# Mutating a minibinder against an N-acetyltransferase domain

A tryptophan in a loop was the most distinctive residue of this site on an N-acetyltransferase domain-containing protein. The site also included a helix bearing charged side chains and a stretch containing proline and methionine.

Target sequence: MPNLETSRLLLRRWTERDILPMSRINADPEVMQWIGDGTTRTEDQTKVFIERCEEMWETQGFGLFAVEIRETGELAGFVGLSVPTFLPEVMPSVEIGWRLGRWFWGKGIATEAAKGTLHFGFENCNLNEILSICQIGNSASERIMQKLGMYFERETIDWSCGRRVRVYAVKRQNFTV

Starting binder, 63 residues: MTLEEAEERAEEIAEVIKERMGLKKIKPEVEEVTDHYITFRVYRIDKDGNVKKLLLYLEVYLK

Predicted complex (target, then binder):
Amino acid sequence: MPNLETSRLLLRRWTERDILPMSRINADPEVMQWIGDGTTRTEDQTKVFIERCEEMWETQGFGLFAVEIRETGELAGFVGLSVPTFLPEVMPSVEIGWRLGRWFWGKGIATEAAKGTLHFGFENCNLNEILSICQIGNSASERIMQKLGMYFERETIDWSCGRRVRVYAVKRQNFTV
Amino acid sequence: MTLEEAEERAEEIAEVIKERMGLKKIKPEVEEVTDHYITFRVYRIDKDGNVKKLLLYLEVYLK
Repeated sequence: MPNLETSRLLLRRWTERDILPMSRINADPEVMQWIGDGTTRTEDQTKVFIERCEEMWETQGFGLFAVEIRETGELAGFVGLSVPTFLPEVMPSVEIGWRLGRWFWGKGIATEAAKGTLHFGFENCNLNEILSICQIGNSASERIMQKLGMYFERETIDWSCGRRVRVYAVKRQNFTV
Repeated sequence: MTLEEAEERAEEIAEVIKERMGLKKIKPEVEEVTDHYITFRVYRIDKDGNVKKLLLYLEVYLK
């Protein structure tokens, strides 16, 4: 079971202690506005989400990392790899995604975590291409995709919610972080 | 959305996934039906219909 470290972050598997801090993140409309239909989540729904994250790690050998700030031990959110079931046209490609609590925005944390996660995906999971997908209007996530060296591939519709999305991609040979 | 409607939706989605991923024998199972979304799992099954492995977890929004 991989833990990854960056200069400020520990990327790790989930534990029960993550339920409450992650539920605060999932309850924030500013965080959730670009996720699915924008609905926030309860603590019980977050518990289920975390259980499912751990199940997918066991099934696929990759998944969503809990992002912990090393200095403080705080949960910042998640970053990780998944198969984008909401967008069948790109399956079975793997996507990278992130969700951070608002308190952690503007500090380069998502980019730092995503660089470590891309390295994990290319080196440990032997992926040759990783996608990232954002709803149109989510310019903060789009800027992160650009900072990671991802290129715009297409605009399409999220099949699960009907919202328009942009698909970015990076190939293993072009990943230079 | 009723459970029956959610199950029909899950079967439709699972068939698309089966094709895209080149899977042979799978079974969707609805887990949650909420006011805003449904969730379901997709399992690999054997020829007798017994669950062998969880493959995917899905969340589909109601609009």

All structures and binding outcomes here were computed, and none was measured. The binder met the target with a helix and three strands. Each mutant was compared with the parent sequence, the best design up to that point, and its mutations were kept only if predicted binding improved. Mutations always refer to the binder.

## Glu31→Asn, Leu54→Ile, Glu59→Lys

Glu31, on the first strand, formed a salt bridge with target Arg52. On the third strand, Leu54 touched target Glu55 and Thr59, while Glu59 paired with target Arg41. The modeled complex suggested that these mutations greatly loosened binding. No reliable placement emerged, so new contacts could not be read. Removing both acids and putting a positive charge near an arginine may have been responsible.

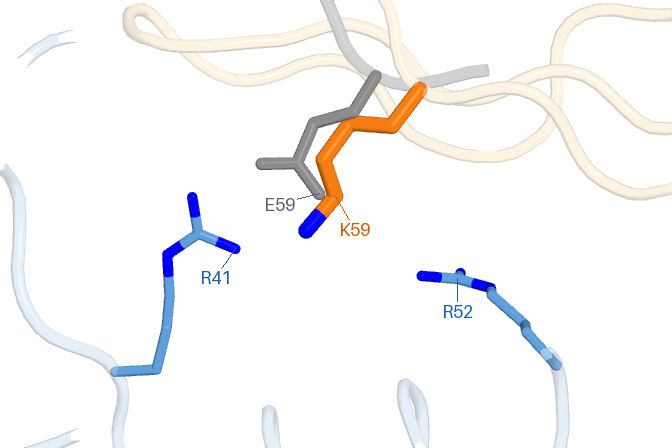
Glu59→Lys near target Arg41 and Arg52, with the mutant laid onto the parent's pose (old side chain gray, new orange, target residues blue). Throughout, dashed lines are the polar contacts of just the one model drawn; some don't hold up in repeat predictions, and the text doesn't count them.

## Glu31→Asp, Thr39→Val

Glu31 paired with target Arg52, and the binder's Thr39, on the second strand, lay against that arginine and hydrogen-bonded to it. In simulations, this mutant bound far more favorably than the parent sequence, and replaced it. Asp31 kept the salt bridge, Val39 kept the packing, and binder Arg9 gained a hydrogen bond to the backbone of target Trp159. Valine may suit the arginine's hydrocarbon stem while nearby acids satisfy its charge, though neither mutation was tested alone.

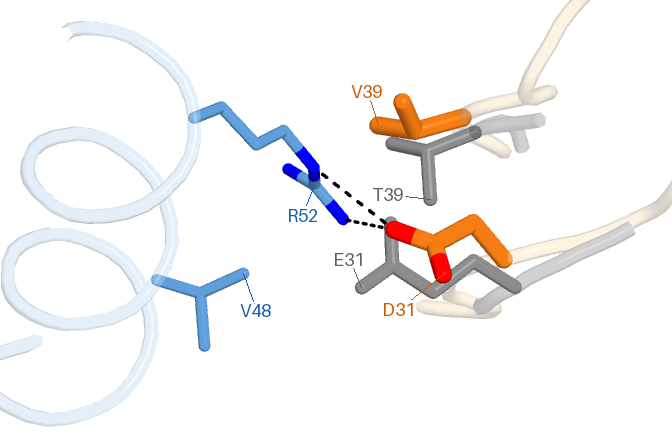
Glu31→Asp and Thr39→Val beside target Val48 and Arg52.

## Ile13→Met, Leu54→Phe, Tyr57→Phe

Ile13, in the helix, touched target Trp159. Leu54 and Tyr57 lay against target Glu55 and Met56, with the tyrosine also touching Arg52 and hydrogen-bonding to Glu55. Judged against the parent sequence, the mutations conferred improved predicted binding, and all were carried forward. Met13 additionally reached target Pro88 and Ser160, and Phe54 covered target Thr59. Phe57 lost the bond to Glu55 but kept a backbone hydrogen bond to target Thr85. Broader nonpolar coverage was a plausible source of the gain.

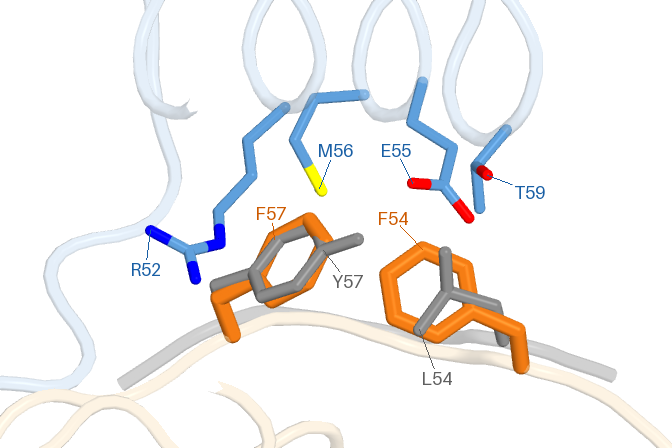
Tyr57→Phe and Leu54→Phe against target Arg52, Glu55, Met56 and Thr59.

## Leu3→Pro, Glu59→Gln

Leu3 had no lasting target contact, whereas Glu59 formed a salt bridge with target Arg41. The model suggested that the pair left binding about unchanged. Pro3 stayed off the interface, and Gln59 only grazed target Arg41 and Ser160. The bridge appeared dispensable, perhaps because water competes well for such charges.

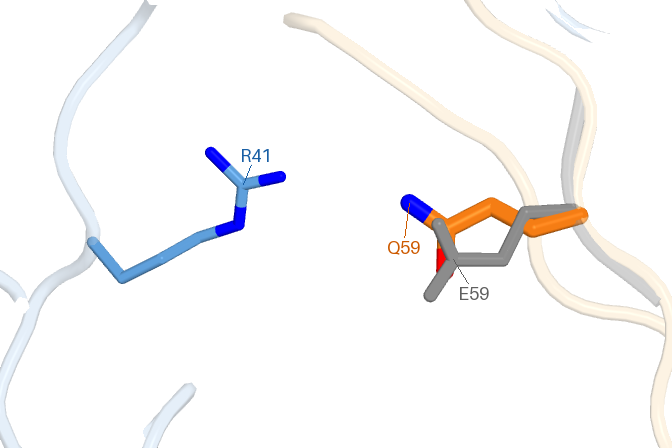
Glu59→Gln beside target Arg41.

## Ile17→Met, Glu32→Lys, Tyr61→Arg

Ile17 nestled against target Thr85, Pro88 and Met91, and Glu32 paired with target Arg52. Tyr61 covered target Gly36, Asp37, Ser160 and Cys161, hydrogen-bonding to Arg41 and, backbone to backbone, to Ser160. The simulated mutant bound far less favorably than the parent sequence. Met17 retained only Met91, Lys32 lost the salt bridge, and Arg61 lost the hydrogen bonds. New positive charges near target arginines probably compounded the lost packing.

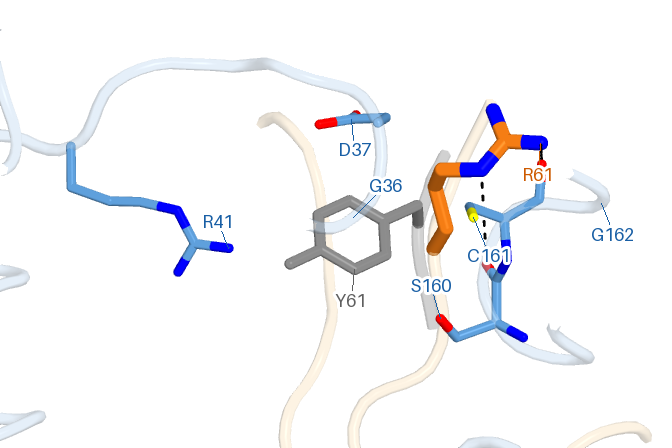
Tyr61→Arg among target Gly36, Asp37, Arg41, Ser160 and Cys161.

## Tyr37→Ser, Leu55→Tyr, Val60→Arg

Tyr37 rested on target Arg41 and Gln45, while Leu55 and Val60 made only glancing contacts. Against the parent sequence, these mutations conferred sharply diminished predicted binding. Ser37 lost touch with the target, although Tyr55 gained a backbone hydrogen bond to target Gln60 and Arg60 bonded to the backbone of target Trp159. The new bonds may have been poor compensation for the missing ring at position 37.

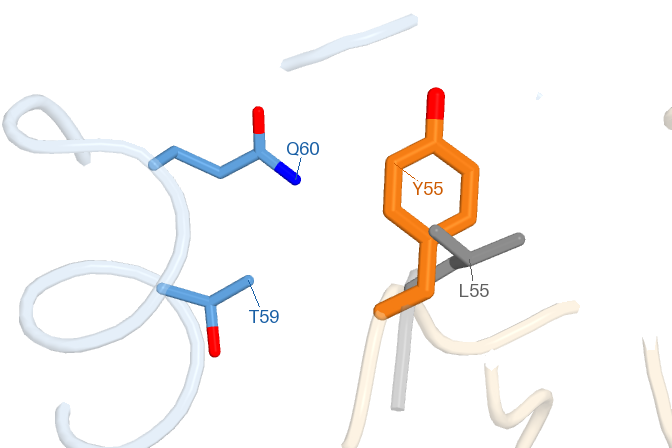
Leu55→Tyr near target Thr59 and Gln60.

## Leu3→Pro, Leu56→Phe

Leu3 was away from the interface, and Leu56, on the third strand, touched target Thr85. The modeled complex indicated essentially no change in binding. Phe56 met the same threonine, so the larger ring apparently fitted without finding a new partner.

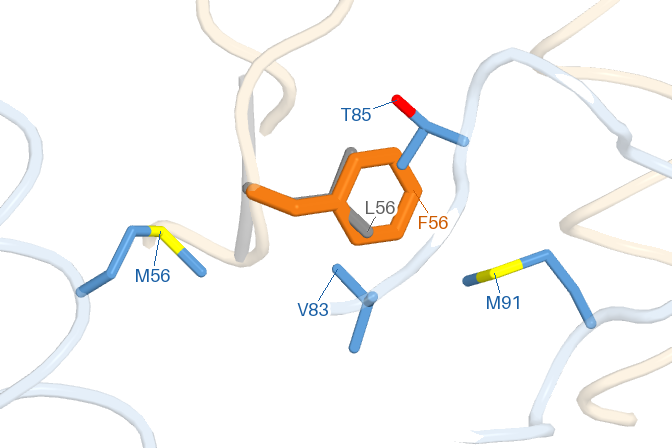
Leu56→Phe near target Met56, Val83, Thr85 and Met91.

## Asp35→Lys, Leu58→Ile

Asp35 sat in a loop without a steady target partner, and Leu58 brushed target Thr85. In simulations, the mutant bound about as favorably as the parent sequence. Lys35 remained unpaired and Ile58 stayed marginal. The charge reversal was probably tolerated because it lay outside the interface.

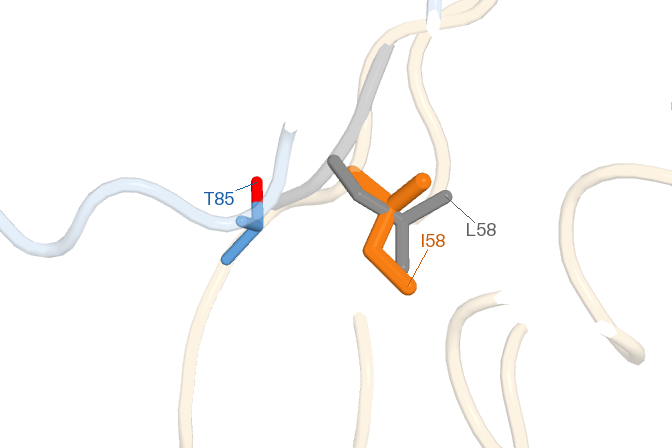
Leu58→Ile beside target Thr85.

## Arg20→Ile, Phe54→Leu, Leu58→Lys

Arg20, in the helix, hydrogen-bonded to the backbone of target Glu89 and Met91. Phe54 covered target Glu55, Met56 and Thr59, and Leu58 skimmed target Thr85. Relative to the parent sequence, the mutations conferred much weaker predicted binding, with no dependable docked arrangement. Isoleucine cannot make arginine's side-chain hydrogen bonds, but the smaller Leu54 or charged Lys58 could also have contributed.

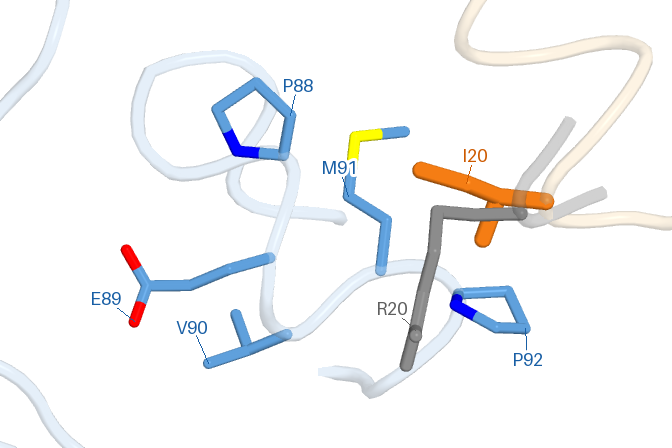
Arg20→Ile near the target stretch from Pro88 to Pro92.

## Glu11→Lys, Leu56→Phe

Glu11, in the helix, had no persistent target contact, and Leu56 lay against target Thr85. The model suggested that these mutations neither tightened nor loosened binding appreciably. Lys11 found no partner and Phe56 again met Thr85, consistent with both positions having some freedom.

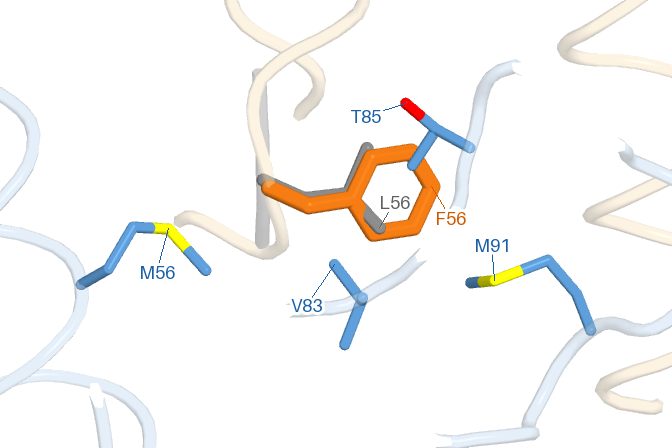
Leu56→Phe with target Thr85 and neighboring Met56, Val83 and Met91.

## Leu56→Phe, Glu59→Gln

Leu56 touched target Thr85, and Glu59 paired with target Arg41. The simulated mutant bound about as well as the parent sequence. Phe56 kept its contact while Gln59 gave up the salt bridge, reinforcing the inference that this charge pair contributed little.

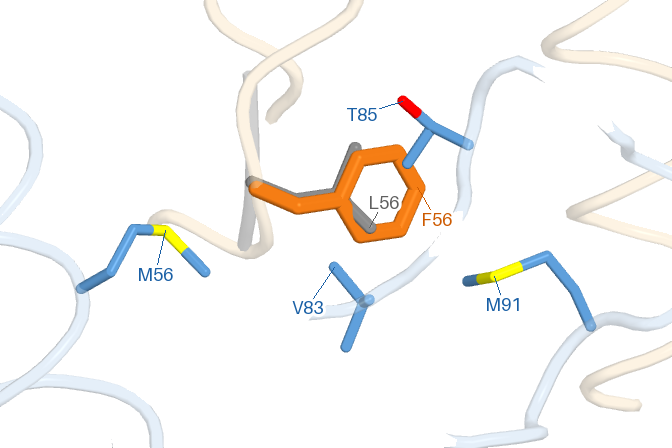
Leu56→Phe amid target Met56, Val83, Thr85 and Met91.

## Glu32→Leu, His36→Phe

Glu32 both lay against target Arg52 and paired with its charge. His36, in a loop, hydrogen-bonded to target Asp37 and touched target Thr39. Judged against the parent sequence, the pair conferred diminished predicted binding. Both replacements kept the packing but lost the polar interactions. The histidine's bond had also vanished in mutants with unchanged predicted binding, making the Glu32 salt bridge the likelier loss to matter.

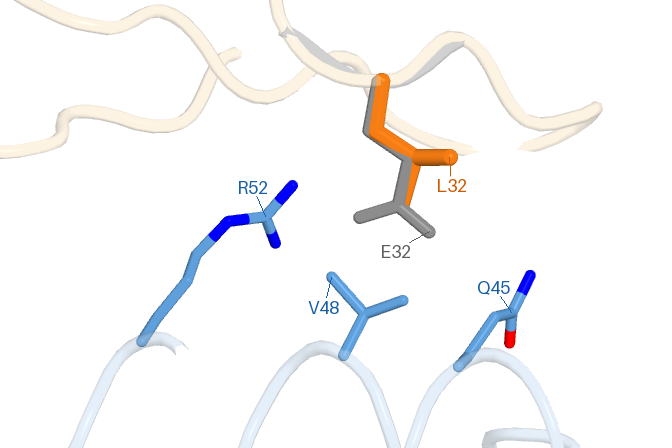
Glu32→Leu near target Gln45, Val48 and Arg52.

## Arg20→Ile, Leu58→Val

Arg20 bonded to the backbone of target Glu89 and Met91, while Leu58 scarcely reached target Thr85. The modeled complex suggested that these mutations loosened binding. Val58 settled against Thr85, and Ile20 touched Met91 without hydrogen bonding. Binder residues Met13, Val16 and Ile17 also shed contacts, suggesting that the arginine had helped seat the helix.

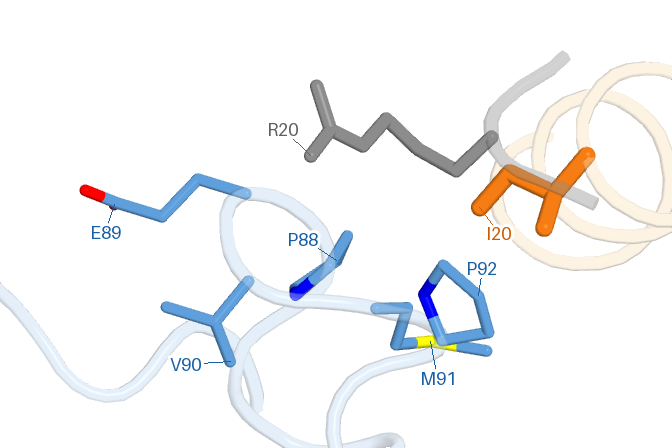
Arg20→Ile beside target Pro88, Glu89, Val90, Met91 and Pro92.

## Glu12→Met, Arg41→Tyr, Tyr61→Thr

Glu12 grazed target Trp159, and the binder's Arg41 formed a salt bridge with target Glu55. Tyr61 spanned the target loops around Asp37 and Ser160. In simulations, this mutant bound far less favorably than the parent sequence. Met12 remained peripheral, and Tyr41 traded the bridge for packing and a hydrogen bond with target Arg52. Thr61 lost its links to target Arg41 and Ser160. Either the lost bridge or the lost tyrosine ring could explain the decline.

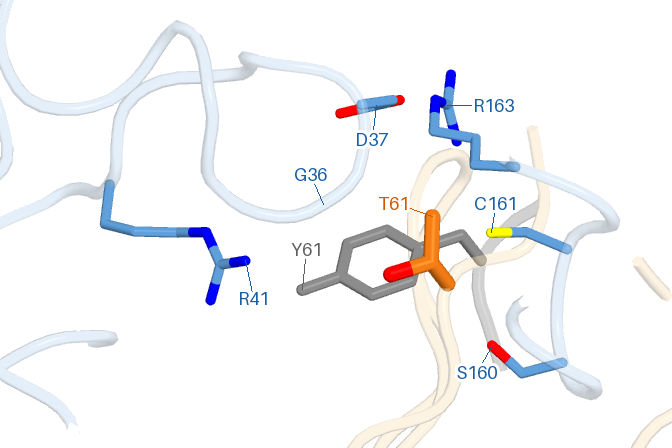
Tyr61→Thr among target Gly36, Asp37, Arg41, Ser160 and Cys161.

## Val16→Ala, Leu55→Ala, Leu56→Phe

Val16 touched target Pro88 and Trp159, Leu55 brushed target Met56 and Thr59, and Leu56 met target Thr85. Compared with the parent sequence, the mutations conferred no appreciable change in predicted binding. Every replacement kept the same partners, so bulk at positions 16 and 55 seemed unnecessary.

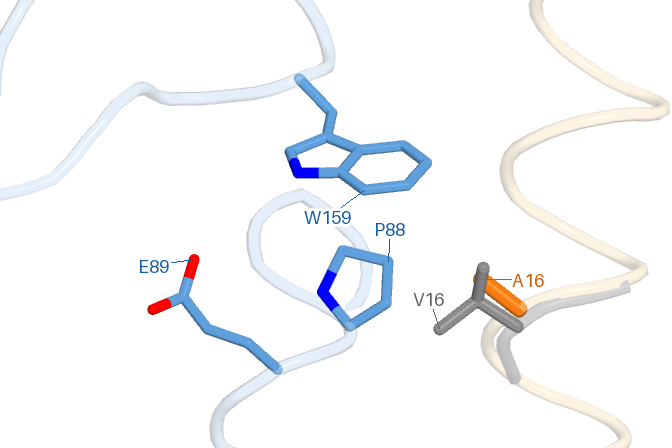
Val16→Ala near target Pro88, Glu89 and Trp159.

## Val16→Ala, Phe57→Tyr, Glu59→Gly

Val16 touched target Pro88 and Trp159, Phe57 lay along target Arg52, Glu55 and Met56, and Glu59 paired with target Arg41. The model suggested that binding stayed about the same. Ala16 kept its contacts, Tyr57 regained the hydrogen bond to Glu55, and Gly59 lost the salt bridge. Unless these effects canceled, the ring at position 57 probably mattered more than its hydroxyl.

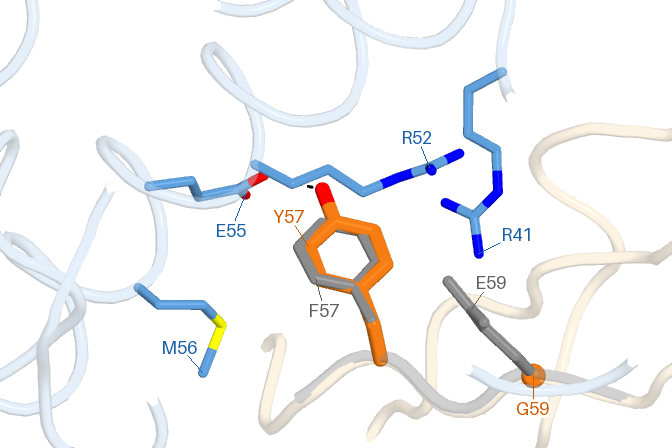
Phe57→Tyr and Glu59→Gly near target Arg41, Arg52, Glu55 and Met56.

## Arg9→Gln, Val16→Ile, Leu56→Tyr

Arg9 hydrogen-bonded to the backbone of target Trp159, Val16 touched target Pro88 and Trp159, and Leu56 met target Thr85. The simulated mutant bound about as favorably as the parent sequence. All these contacts survived. Glutamine can also donate a hydrogen bond, which may explain why the charge at position 9 was expendable.

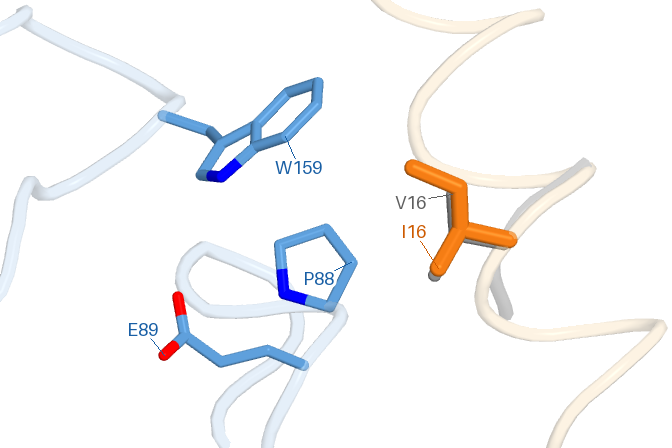
Val16→Ile beside target Pro88, Glu89 and Trp159.

## Met13→Phe, Arg20→Gln, Phe54→Pro

Met13 touched target Pro88, Trp159 and Ser160, Arg20 bonded to the target backbone at Glu89 and Met91, and Phe54 covered the target helix. Judged against the parent sequence, the mutations conferred diminished predicted binding. Phe13 reached target Thr85 and Met91, and Gln20 bonded to the target backbone at Pro88 and Met91, but Pro54 hardly met the target. Proline may have distorted the strand, and the bulky Phe13 may have displaced binder Val16, which lost its contacts.

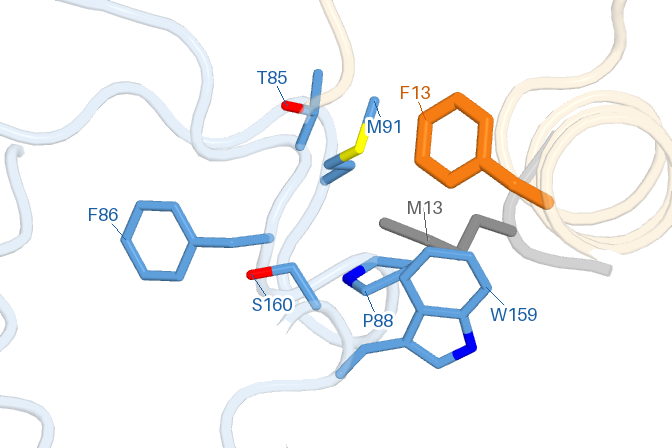
Met13→Phe among target Thr85, Phe86, Pro88, Met91, Trp159 and Ser160.

## Arg9→Met, Phe54→Arg

Arg9 bonded to the backbone of target Trp159, and Phe54 lay across target Glu55, Met56 and Thr59. The modeled complex suggested that the pair greatly loosened binding. The binder shifted, with Met9 disengaged and Arg54 touching Thr59 and bonding to the backbone of target Glu58. Binder Met13 also left Trp159. Losing a hydrogen-bond donor and a nonpolar ring together probably unseated the interface.

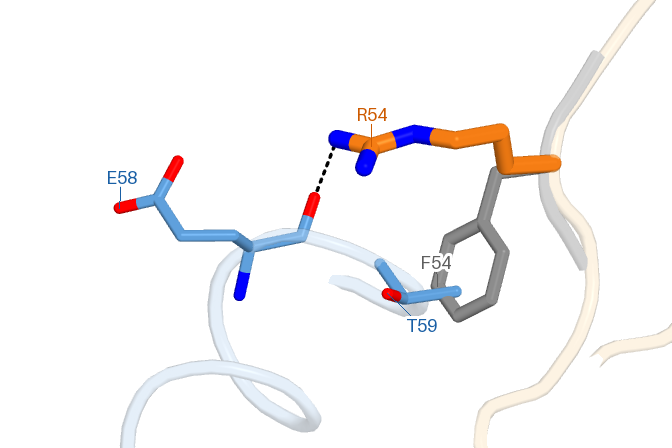
Phe54→Arg near target Glu58 and Thr59, with the old binder laid onto the new pose.

## The resulting design

The best design carried Ile13→Met, Glu31→Asp, Thr39→Val, Leu54→Phe and Tyr57→Phe. It was predicted to bind far better than the starting binder, with a confidently modeled interface.

Final sequence: MTLEEAEERAEEMAEVIKERMGLKKIKPEVDEVTDHYIVFRVYRIDKDGNVKKFLLFLEVYLK

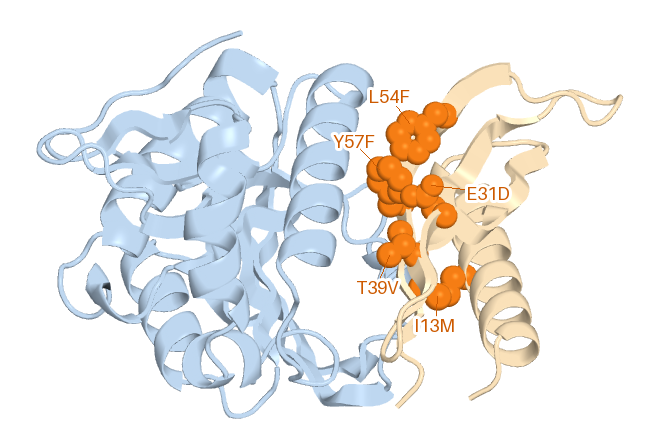
The whole final complex, with the target pale blue, the binder pale orange and side chains that differ from the start as orange spheres.

## What the predictions favored

Mutations always came in groups, so each position's preference remained an inference. Around target Arg52, the predictions favored acids at binder positions 31 and 32, with valine at 39. Along the same target helix, they favored phenylalanine at 54, an aromatic ring at 57 and arginine at 41, paired with target Glu55.

Against target Pro88, Met91 and Trp159, the favored binder helix offered nonpolar Met13 and Ile17, flanked by Arg20 and a hydrogen-bond donor at 9, both reaching the target backbone. Binder Tyr37 and Tyr61 met target Arg41, and every mutant that replaced either fared far worse in the models.

Binder positions 3, 11 and 35 tolerated the changes tried, 16 accepted alanine or isoleucine, 56 accepted aromatic rings, and 59 did not need its acid. The predictions argued against adding positive charges near target Arg41 and Arg52, replacing binder Arg20, or giving up the rings at binder positions 37, 54 and 61.